# Side-chain changes in a minibinder for a Sel1 repeat family protein

The target is a Sel1 repeat family protein.

Target sequence: MDYVLRRREPEASNTSDAAVADNPRQTAQWLLACAAQGELEAQALLGQILLDGHGIQRDPALARRWFSIAAARGHSMAINMLGRCHEHGWGGATDLPAALNCYQSAAAKGLDWAMYNQANLLATGRAGVVDLAQAFCLYQQAAELGHAKSMNLLGRFYEEGTVVLADPQTALEWFRRSAEGGDFRGQFSYAGRLLEQGDLTGAISWFNTALATGNLNFLRSASRTLQGLNHPELYDISQRYAQRTAELESSV

Starting binder sequence: MSAREIIRKFMRKVDRIAREYGVELSPGDRREIRRLIERYVYNGNLEKARELLMKLRVAFEYKDYNKD

Co-folded model of the target and the binder:
């Protein structure tokens, strides 16, 4: 549920599109009725399908309004999605300070994706405030809840010694957890560390796992990285990365 | 290590991070990043230069995440 509300991925195995996808038009009609009767989850889900155009004509302005209704009632994912609307200008004007406030509110309710989004705005300063120390703490909180993308970034903080003293062992553990949590960049990072340690079998296993779920930008860069190593035992996996990259480029 | 060598090392890291996310830095953007790193290094503020690398990494990952 939270993953579907947060974003829609085109990958079949990686998305948990719920039974909502079986008959999109009937599901939209049901959500409209339930939302009108005040059902909180229906109000949040209605916002999502209106934003995506799933079973109903895409209407970002109406989506934002339904997110606002659910958010006013404390629905944490709706608060986060209202923040996304403010950040990206969906259904209204871009308002980065408002986005940051939404993420802070949803993060305070324990939503790991909101911690990640708040941290990203604080790290980049896009909302007018740069606070990398607070971003680190939010990535850590999200990572402790199982947020795999935050685990990978946390590993980078420890690897480089940014905000915290450099600690390669702690970085390695966070990369491992990110890999096990399903983040393809974390899987590639961890595979690289296993390779450096001489664990070729483990490295290839994790490179294969990242290949299955990686997006085009990742696969493009990862393919070049693997080729640049000129490692005889990585030739087969390197070729699979290049082949998958070409497949995705031809379908775009 | 000289300031120029430190700056070169930071710029190699910038280029590596950009490549990791499939980002082509325009010559103008790269030049501005270099100027910031030069300012930090000549002021003895290597911590700020490291923070800039992390800021870039988050910005590139976040753009890639938002495309998905």
């Amino acid at each position: 549920m939270d993953y579907v509300l947060r974003r829609r991925e085109p990958e079949a195995s990686n998305t948990s599109d719920a039974a909502v996808a079986d008959n999109p038009r009937q599901t939209a009609q049901w959500l409209l009725a339930c939302a009108a009767q005040g059902e909180l989850e229906a109000q949040a889900l209605l916002g999502q399908i209106l934003l995506d155009g799933h079973g109903i004509q895409r209407d970002p302005a109406l989506a934002r309004r339904w997110f606002s209704i659910a958010a006013a009632r404390g629905h944490s994912m709706a608060i986060n999605m209202l923040g996304r609307c403010h950040e990206h200008g969906w259904g209204g004007a871009t308002d980065l300070p408002a986005a940051l406030n939404c993420y802070q509110s949803a993060a305070a309710k324990g939503l790991d994706w909101a911690m990640y989004n708040q941290a990203n705005l604080l790290a980049t300063g896009r909302a007018g405030v740069v606070d990398l120390a607070q971003a680190f703490c939010l990535y850590q909180q999200a990572a402790e809840l199982g947020h795999a993308k935050s685990m990978n970034l946390l590993g980078r903080f420890y690897e480089e010694g940014t905000v915290v003293l450099a600690d390669p062992q702690t970085a390695l553990e966070w990369f491992r957890r990110s890999a096990e949590g399903g983040d393809f960049r974390g899987q590639f990072s961890y595979a690289g560390r296993l390779l450096e340690q001489g664990d070729l079998t483990g490295a290839i296993s994790w490179f294969n796992t990242a290949l299955a779920t990686g997006n085009l930008n990742f696969l493009r860069s990862a393919s070049r990285t693997l080729q640049g190593l000129n490692h005889p035992e990585l030739y087969d996996i390197s070729q699979r990365y290049a082949q998958r990259t070409a497949e995705l480029e031809s379908s775009v | 290590m000289s300031a120029r060598e430190i700056i070169r090392k930071f710029m190699r890291k910038v280029d590596r991070i950009a490549r990791e996310y499939g980002v082509e830095l325009s010559p103008g953007d790269r030049r501005e990043i270099r100027r910031l790193i030069e300012r930090y290094v000549y002021n003895g503020n290597l911590e700020k230069a490291r923070e800039l690398l992390m800021k870039l990494r988050v910005a590139f990952e976040y753009k890639d995440y938002n495309k998905d």

All structures here are predicted, and every statement about binding is computed from them rather than measured.

Variant 1. Changing the binder's Lys67 to Tyr is predicted to impair binding. This loop lysine only grazes target Asn217, and tyrosine finds no steady partner. Nearby, binder Asp64 loses its hydrogen bond to that asparagine, and binder Tyr62 shifts its hydrogen bond from target Glu87 to His88, so the cost may be indirect. Lys67 stays.

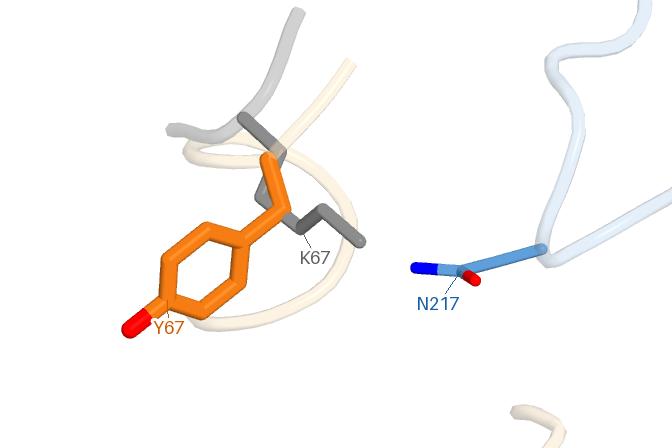
Lys67 to Tyr near target Asn217, with the old side chain gray, the new one orange and target residues blue. Here and below, any dashes link polar atoms that lie close in one sampled model; the text goes by what most predictions agree on, which may be fewer bonds.

Variant 2. With Arg19 to Trp and Asn66 to Leu, predicted binding is weaker. Trp19, in the binder's first helix, gains packing and a backbone hydrogen bond with target Arg224. Leu66, in the third helix, still rests on target His88 but cannot form asparagine's hydrogen bond to target Arg84. That loss may contribute, though the two changes are not separated. Neither is kept.

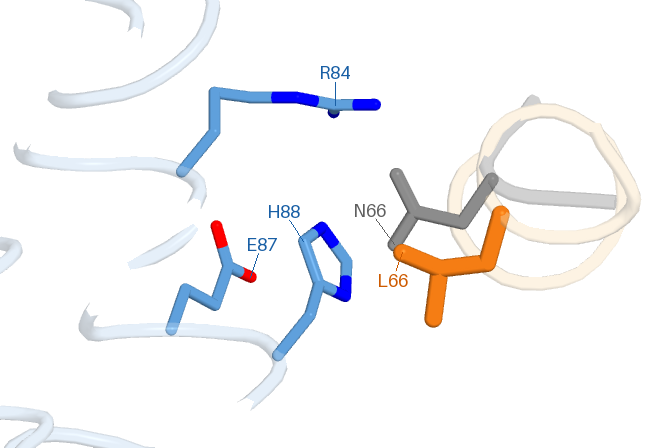
Asn66 to Leu beside target Arg84, Glu87 and His88.

Variant 3. Lys67 to His leaves predicted binding essentially unchanged. The faint contact with target Asn217 disappears and nothing steady replaces it, suggesting that the lysine itself contributes little. The starting sequence remains the best design so far.

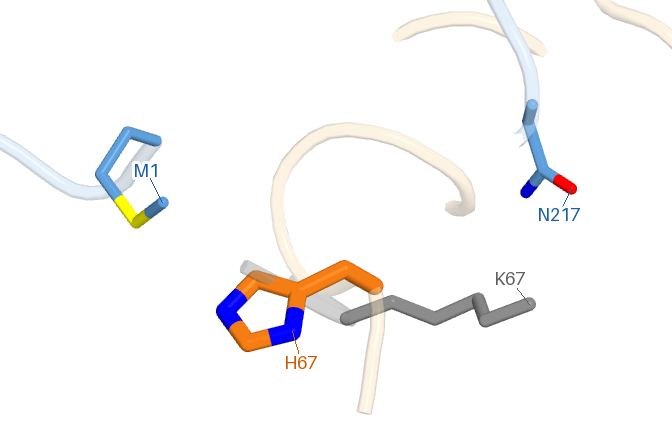
Lys67 to His with target Met1 and Asn217.

Variant 4. Tyr21 to Trp together with Asp64 to Val is predicted to impair binding severely. Binder Tyr21 lies against target Arg185, while binder Asp64 forms a salt bridge with that arginine and hydrogen bonds with target Asn215 and Asn217. Valine's side chain can do neither, and tryptophan needs more room than tyrosine. The variant cannot be placed reliably on the target, leaving the cause uncertain, and both changes are dropped.

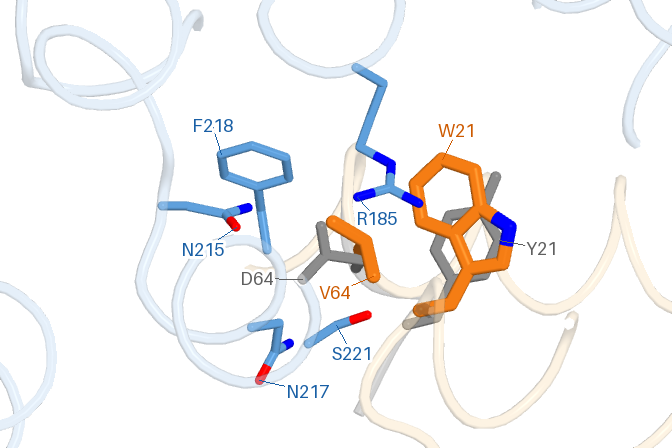
Asp64 to Val and Tyr21 to Trp around target Arg185, Asn215 and Asn217.

Variant 5. Tyr65 to Glu is predicted to improve binding. The tyrosine, in the third helix, lies against target Arg7, Arg84, Trp113 and Tyr116. Glutamate instead forms a salt bridge with target Lys149 and a hydrogen bond with Tyr116, so a matched charge appears more useful here than aromatic packing. Binder Lys13, Arg50 and Leu53 also settle against target Glu160. This becomes the best design so far.

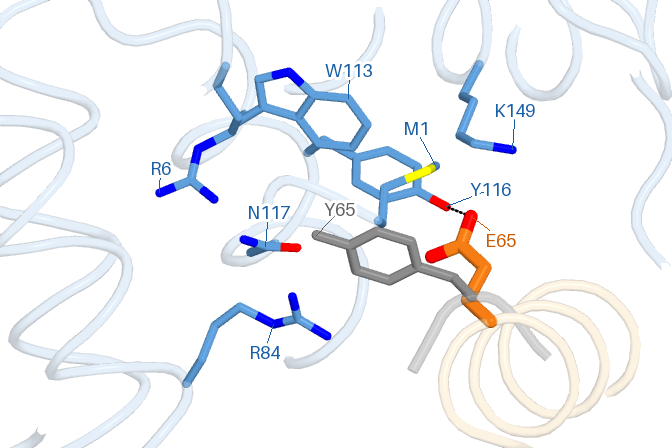
Tyr65 to Glu among target Arg84, Trp113, Tyr116 and Lys149.

Variant 6. Predicted binding is reduced by Lys13 to Ala with Arg19 to Ser. Alanine removes the first helix's salt bridge to target Glu160, and binder Arg50 and Leu53 lose their contact there too. Binder Arg57 picks up a salt bridge to Glu160, and Ser19 gains a backbone hydrogen bond to target Ser221, but these apparently fall short. Losing the lysine is a plausible cause, untested alone. Both changes are discarded.

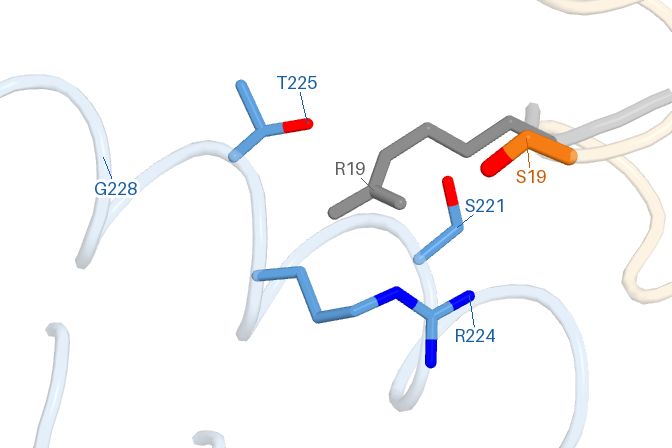
Arg19 to Ser near target Ser221 and Arg224.

Variant 7. Arg57 to Gly makes predicted binding much weaker. Despite sitting close to the like charge of target Arg156, this arginine packs against both it and target Leu153. Glycine loses that packing and may loosen the third helix, and contacts rearrange along the first helix as well. The long side chain seems worth its electrostatic cost, and it stays.

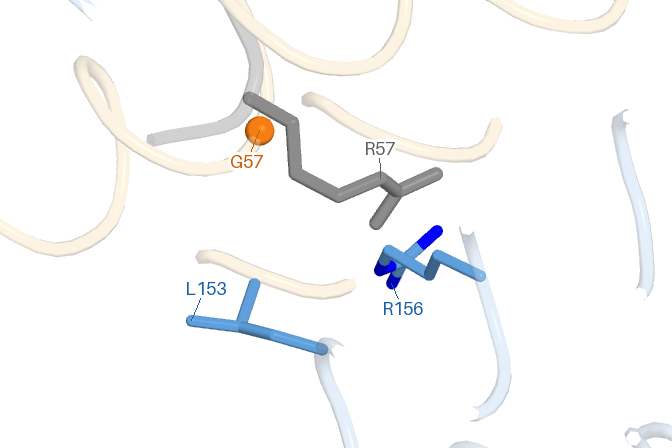
Arg57 to Gly opposite target Leu153 and Arg156.

Variant 8. For Gly22 to Glu with Asp64 to Phe, predicted binding is about the same. Glu22, in the loop after the first helix, reaches target Arg220 and Ser221 and forms a salt bridge with Arg224. Phe64 leans on target Asn217 but gives up the aspartate's salt bridge and hydrogen bonds. A gain at one position may offset a loss at the other. The pair is not adopted.

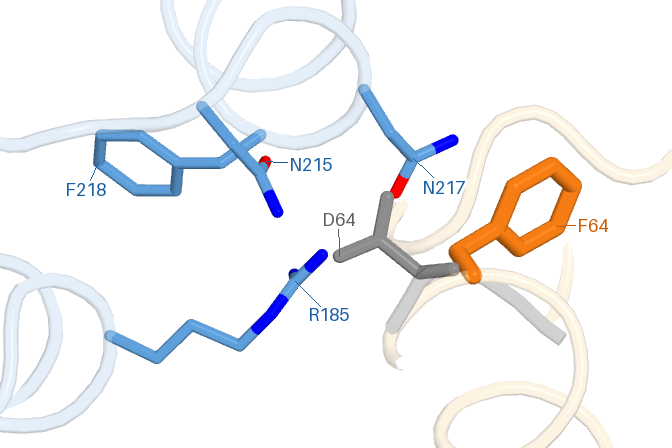
Asp64 to Phe beside target Arg185, Asn215 and Asn217.

Variant 9. Glu20 to Met with Asp68 to Glu is predicted to impair binding. Methionine preserves the backbone hydrogen bonds with target Arg185 and Ser221 but cannot keep the salt bridge to target Arg156. Neither acid at the binder's last position holds a steady contact, so the lost charge at position 20 is the likelier cause. Neither change is kept.

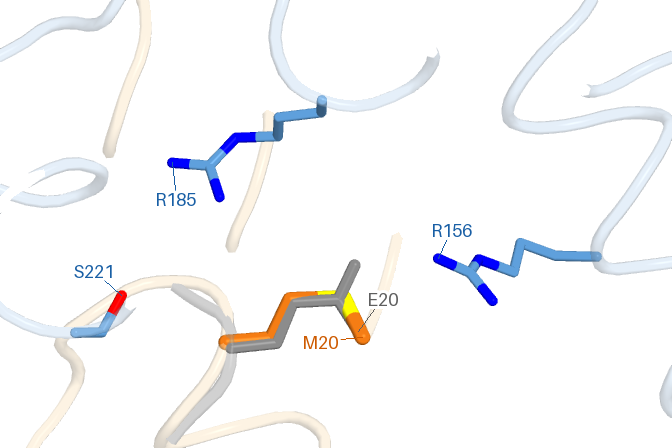
Glu20 to Met among target Arg156, Arg185 and Ser221.

Variant 10. Glu65 to Lys reduces predicted binding. The salt bridge to target Lys149 and the hydrogen bond to target Tyr116 both go, and the new lysine finds no lasting partner. This supports the reading that a negative charge suits the space beside Lys149. Glu65 stays.

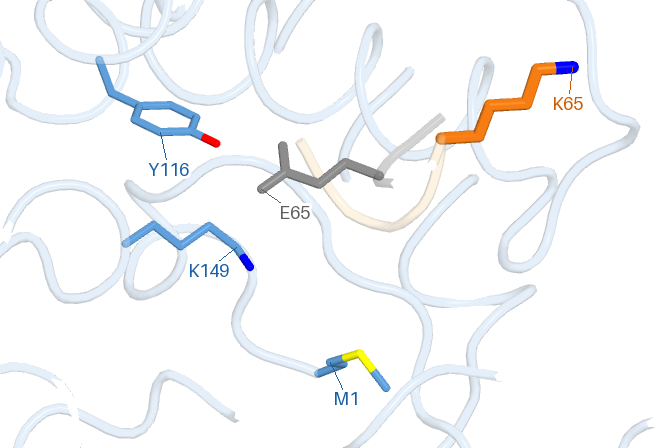
Glu65 to Lys near target Tyr116 and Lys149.

Variant 11. With Glu20 to Arg, predicted binding is far weaker. The model no longer settles on a dependable arrangement of the complex, so new contacts cannot be read. Repulsion is a reasonable inference, since a positive side chain replaces the acid that pairs with target Arg156 and lies near target Arg185. Glu20 is retained.

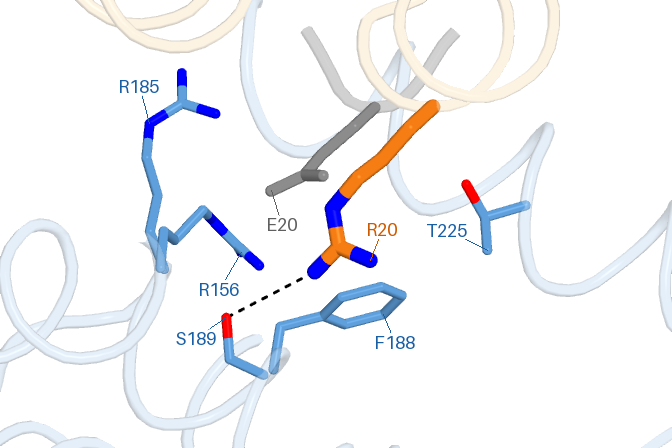
Glu20 to Arg with target Arg156, Arg185 and Phe188.

Variant 12. Tyr21 to Lys with Glu61 to Asn sharply reduces predicted binding. Lysine replaces a ring resting on target Arg185 with a like charge beside it. In the third helix, the shorter Asn61 keeps the hydrogen bond to target Tyr116 but no longer reaches target Leu153, and binder Arg57 loses that leucine too. Repulsion and lost packing could both contribute. The pair is dropped.

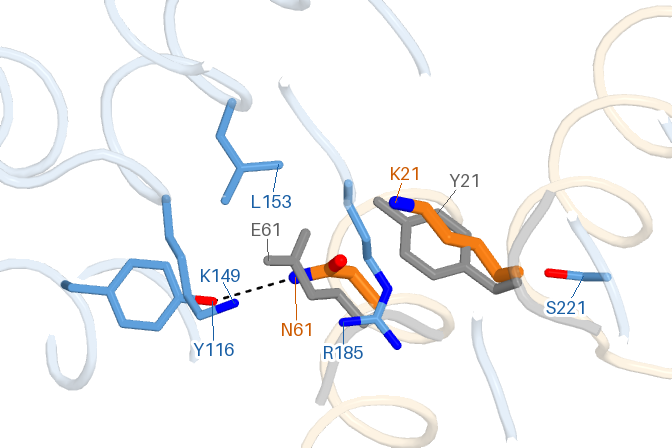
Glu61 to Asn and Tyr21 to Lys with target Tyr116, Leu153 and Arg185.

Variant 13. Predicted binding is stronger with Gly22 to Asp and Glu61 to His. Where glycine only brushes target Ser221, aspartate forms salt bridges with target Arg220 and Arg224 and touches Asn217. His61 keeps the hydrogen bond to target Tyr116 and the contact with target Leu153, and its ring adds packing against Tyr116. Either change could account for the gain, and both enter the best design so far.

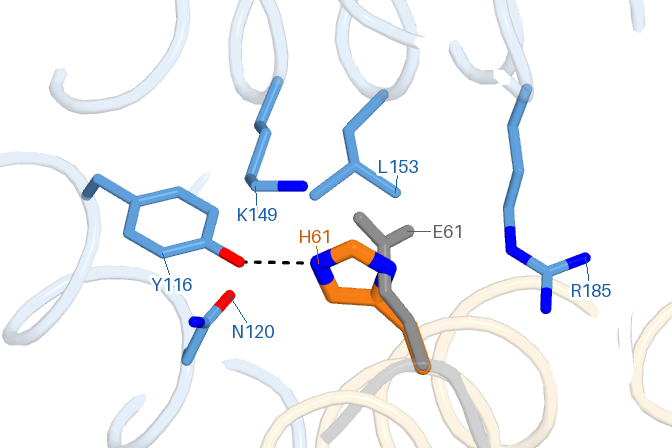
Glu61 to His beside target Tyr116 and Leu153.

Variant 14. Met54 to Leu is predicted to impair binding greatly. This third-helix methionine fits among target Leu132, Arg156, Phe157 and Thr162, and leucine keeps those contacts except Leu132. A shorter, branched side chain may fit the pocket poorly, though the contacts alone hardly explain so large a drop. Met54 stays.

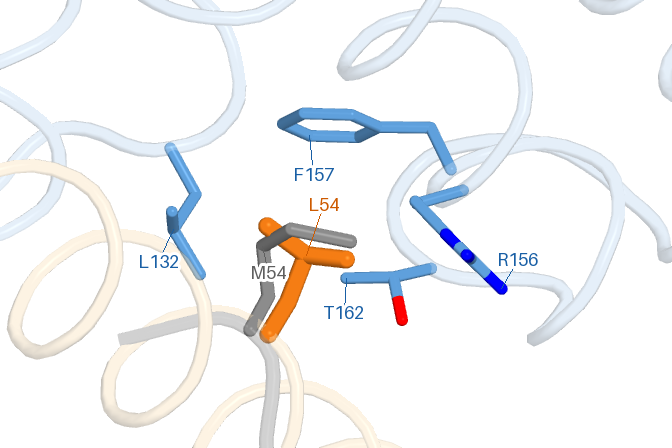
Met54 to Leu among target Leu132, Arg156, Phe157 and Thr162.

Variant 15. Arg19 to Asp with Lys55 to Gln improves predicted binding. Asp19 keeps a backbone hydrogen bond to target Ser221 and adds both a backbone hydrogen bond and a salt bridge with target Arg224. Neutral Gln55, in the third helix, extends lysine's contact with target Val130 to Leu132. Charge matching and broader packing may both help. Both changes are carried into the best design so far.

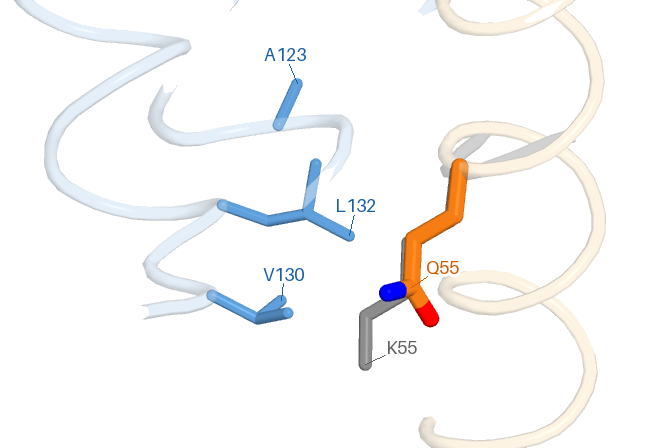
Lys55 to Gln near target Ala123, Val130 and Leu132.

Variant 16. After Asp64 to Gln, predicted binding is weaker. Glutamine still hydrogen bonds to target Asn217 but loses the salt bridge to target Arg185 and the hydrogen bond to Asn215. Packing around target Glu160 also slips. Polarity alone seems a poor substitute for the short, charged aspartate, which is retained.

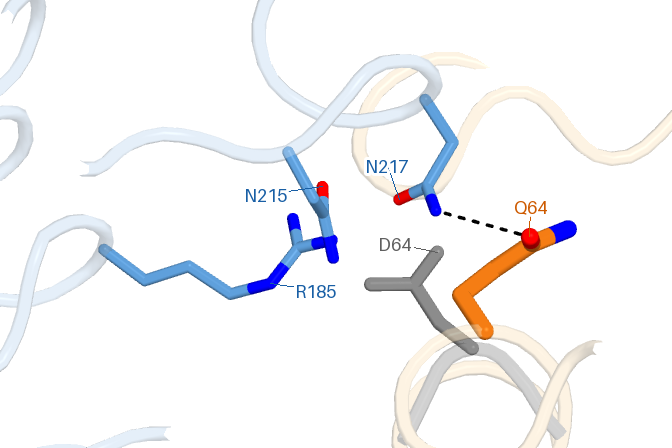
Asp64 to Gln facing target Arg185, Asn215 and Asn217.

Variant 17. Leu56 to Ile with Ala59 to Lys leaves predicted binding roughly unchanged. Position 56 has no steady target contact with either side chain. Lys59 packs against target Thr124, which alanine only skims, and binder Arg50 gains a backbone hydrogen bond with target Thr162, but binder Gln55 loses its contact with target Leu132. These shifts may cancel, and the changes are not adopted.

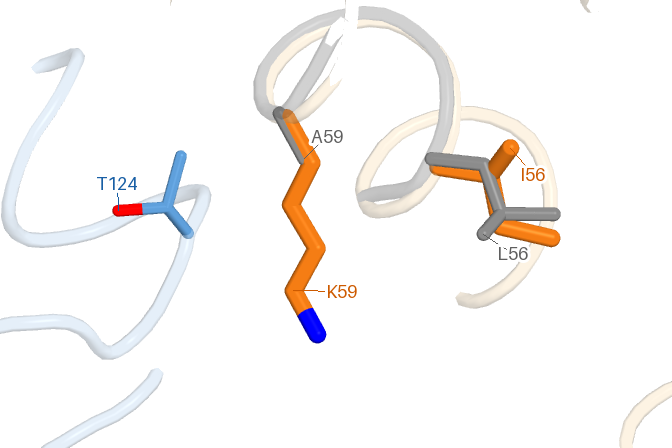
Ala59 to Lys and Leu56 to Ile with target Thr124.

The best design overall is variant 15, which carries Arg19 to Asp, Gly22 to Asp, Lys55 to Gln, Glu61 to His and Tyr65 to Glu. Its interface is modelled with confidence, and its predicted binding is far stronger than that of the starting design.

Final binder sequence: MSAREIIRKFMRKVDRIADEYDVELSPGDRREIRRLIERYVYNGNLEKARELLMQLRVAFHYKDENKD

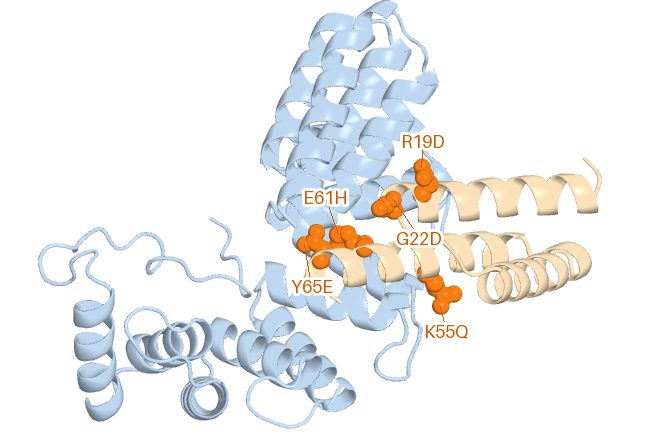
The whole final complex, with the target pale blue, the binder pale orange and side chains that differ from the start as orange spheres.

The predictions favor a binder that meets this target's positive residues with acids: binder Glu20 at target Arg156, Asp64 at Arg185 and Glu65 at Lys149, each supported by a single change. Binder Asp19 and Asp22 extend the pattern to target Arg224 and Arg220, although each arrives alongside another change. Target Glu160 takes the opposite charge, supplied by binder Lys13.

The predictions also favor close packing along the third helix, especially binder Met54 in the pocket by target Leu132 and Phe157, and the long Arg57 across target Leu153 and Arg156. With less direct evidence, they favor keeping binder Tyr21 against target Arg185, His61 against Tyr116 and Leu153, and a hydrogen-bonding Asn66 at Arg84. They argue against positive charges at binder positions 20 and 65, and probably 21, against removing the acid at 20 or 64, and against glycine at 57 or leucine at 54. The changes tried at binder positions 56, 59, 67 and 68 bring no predicted gain.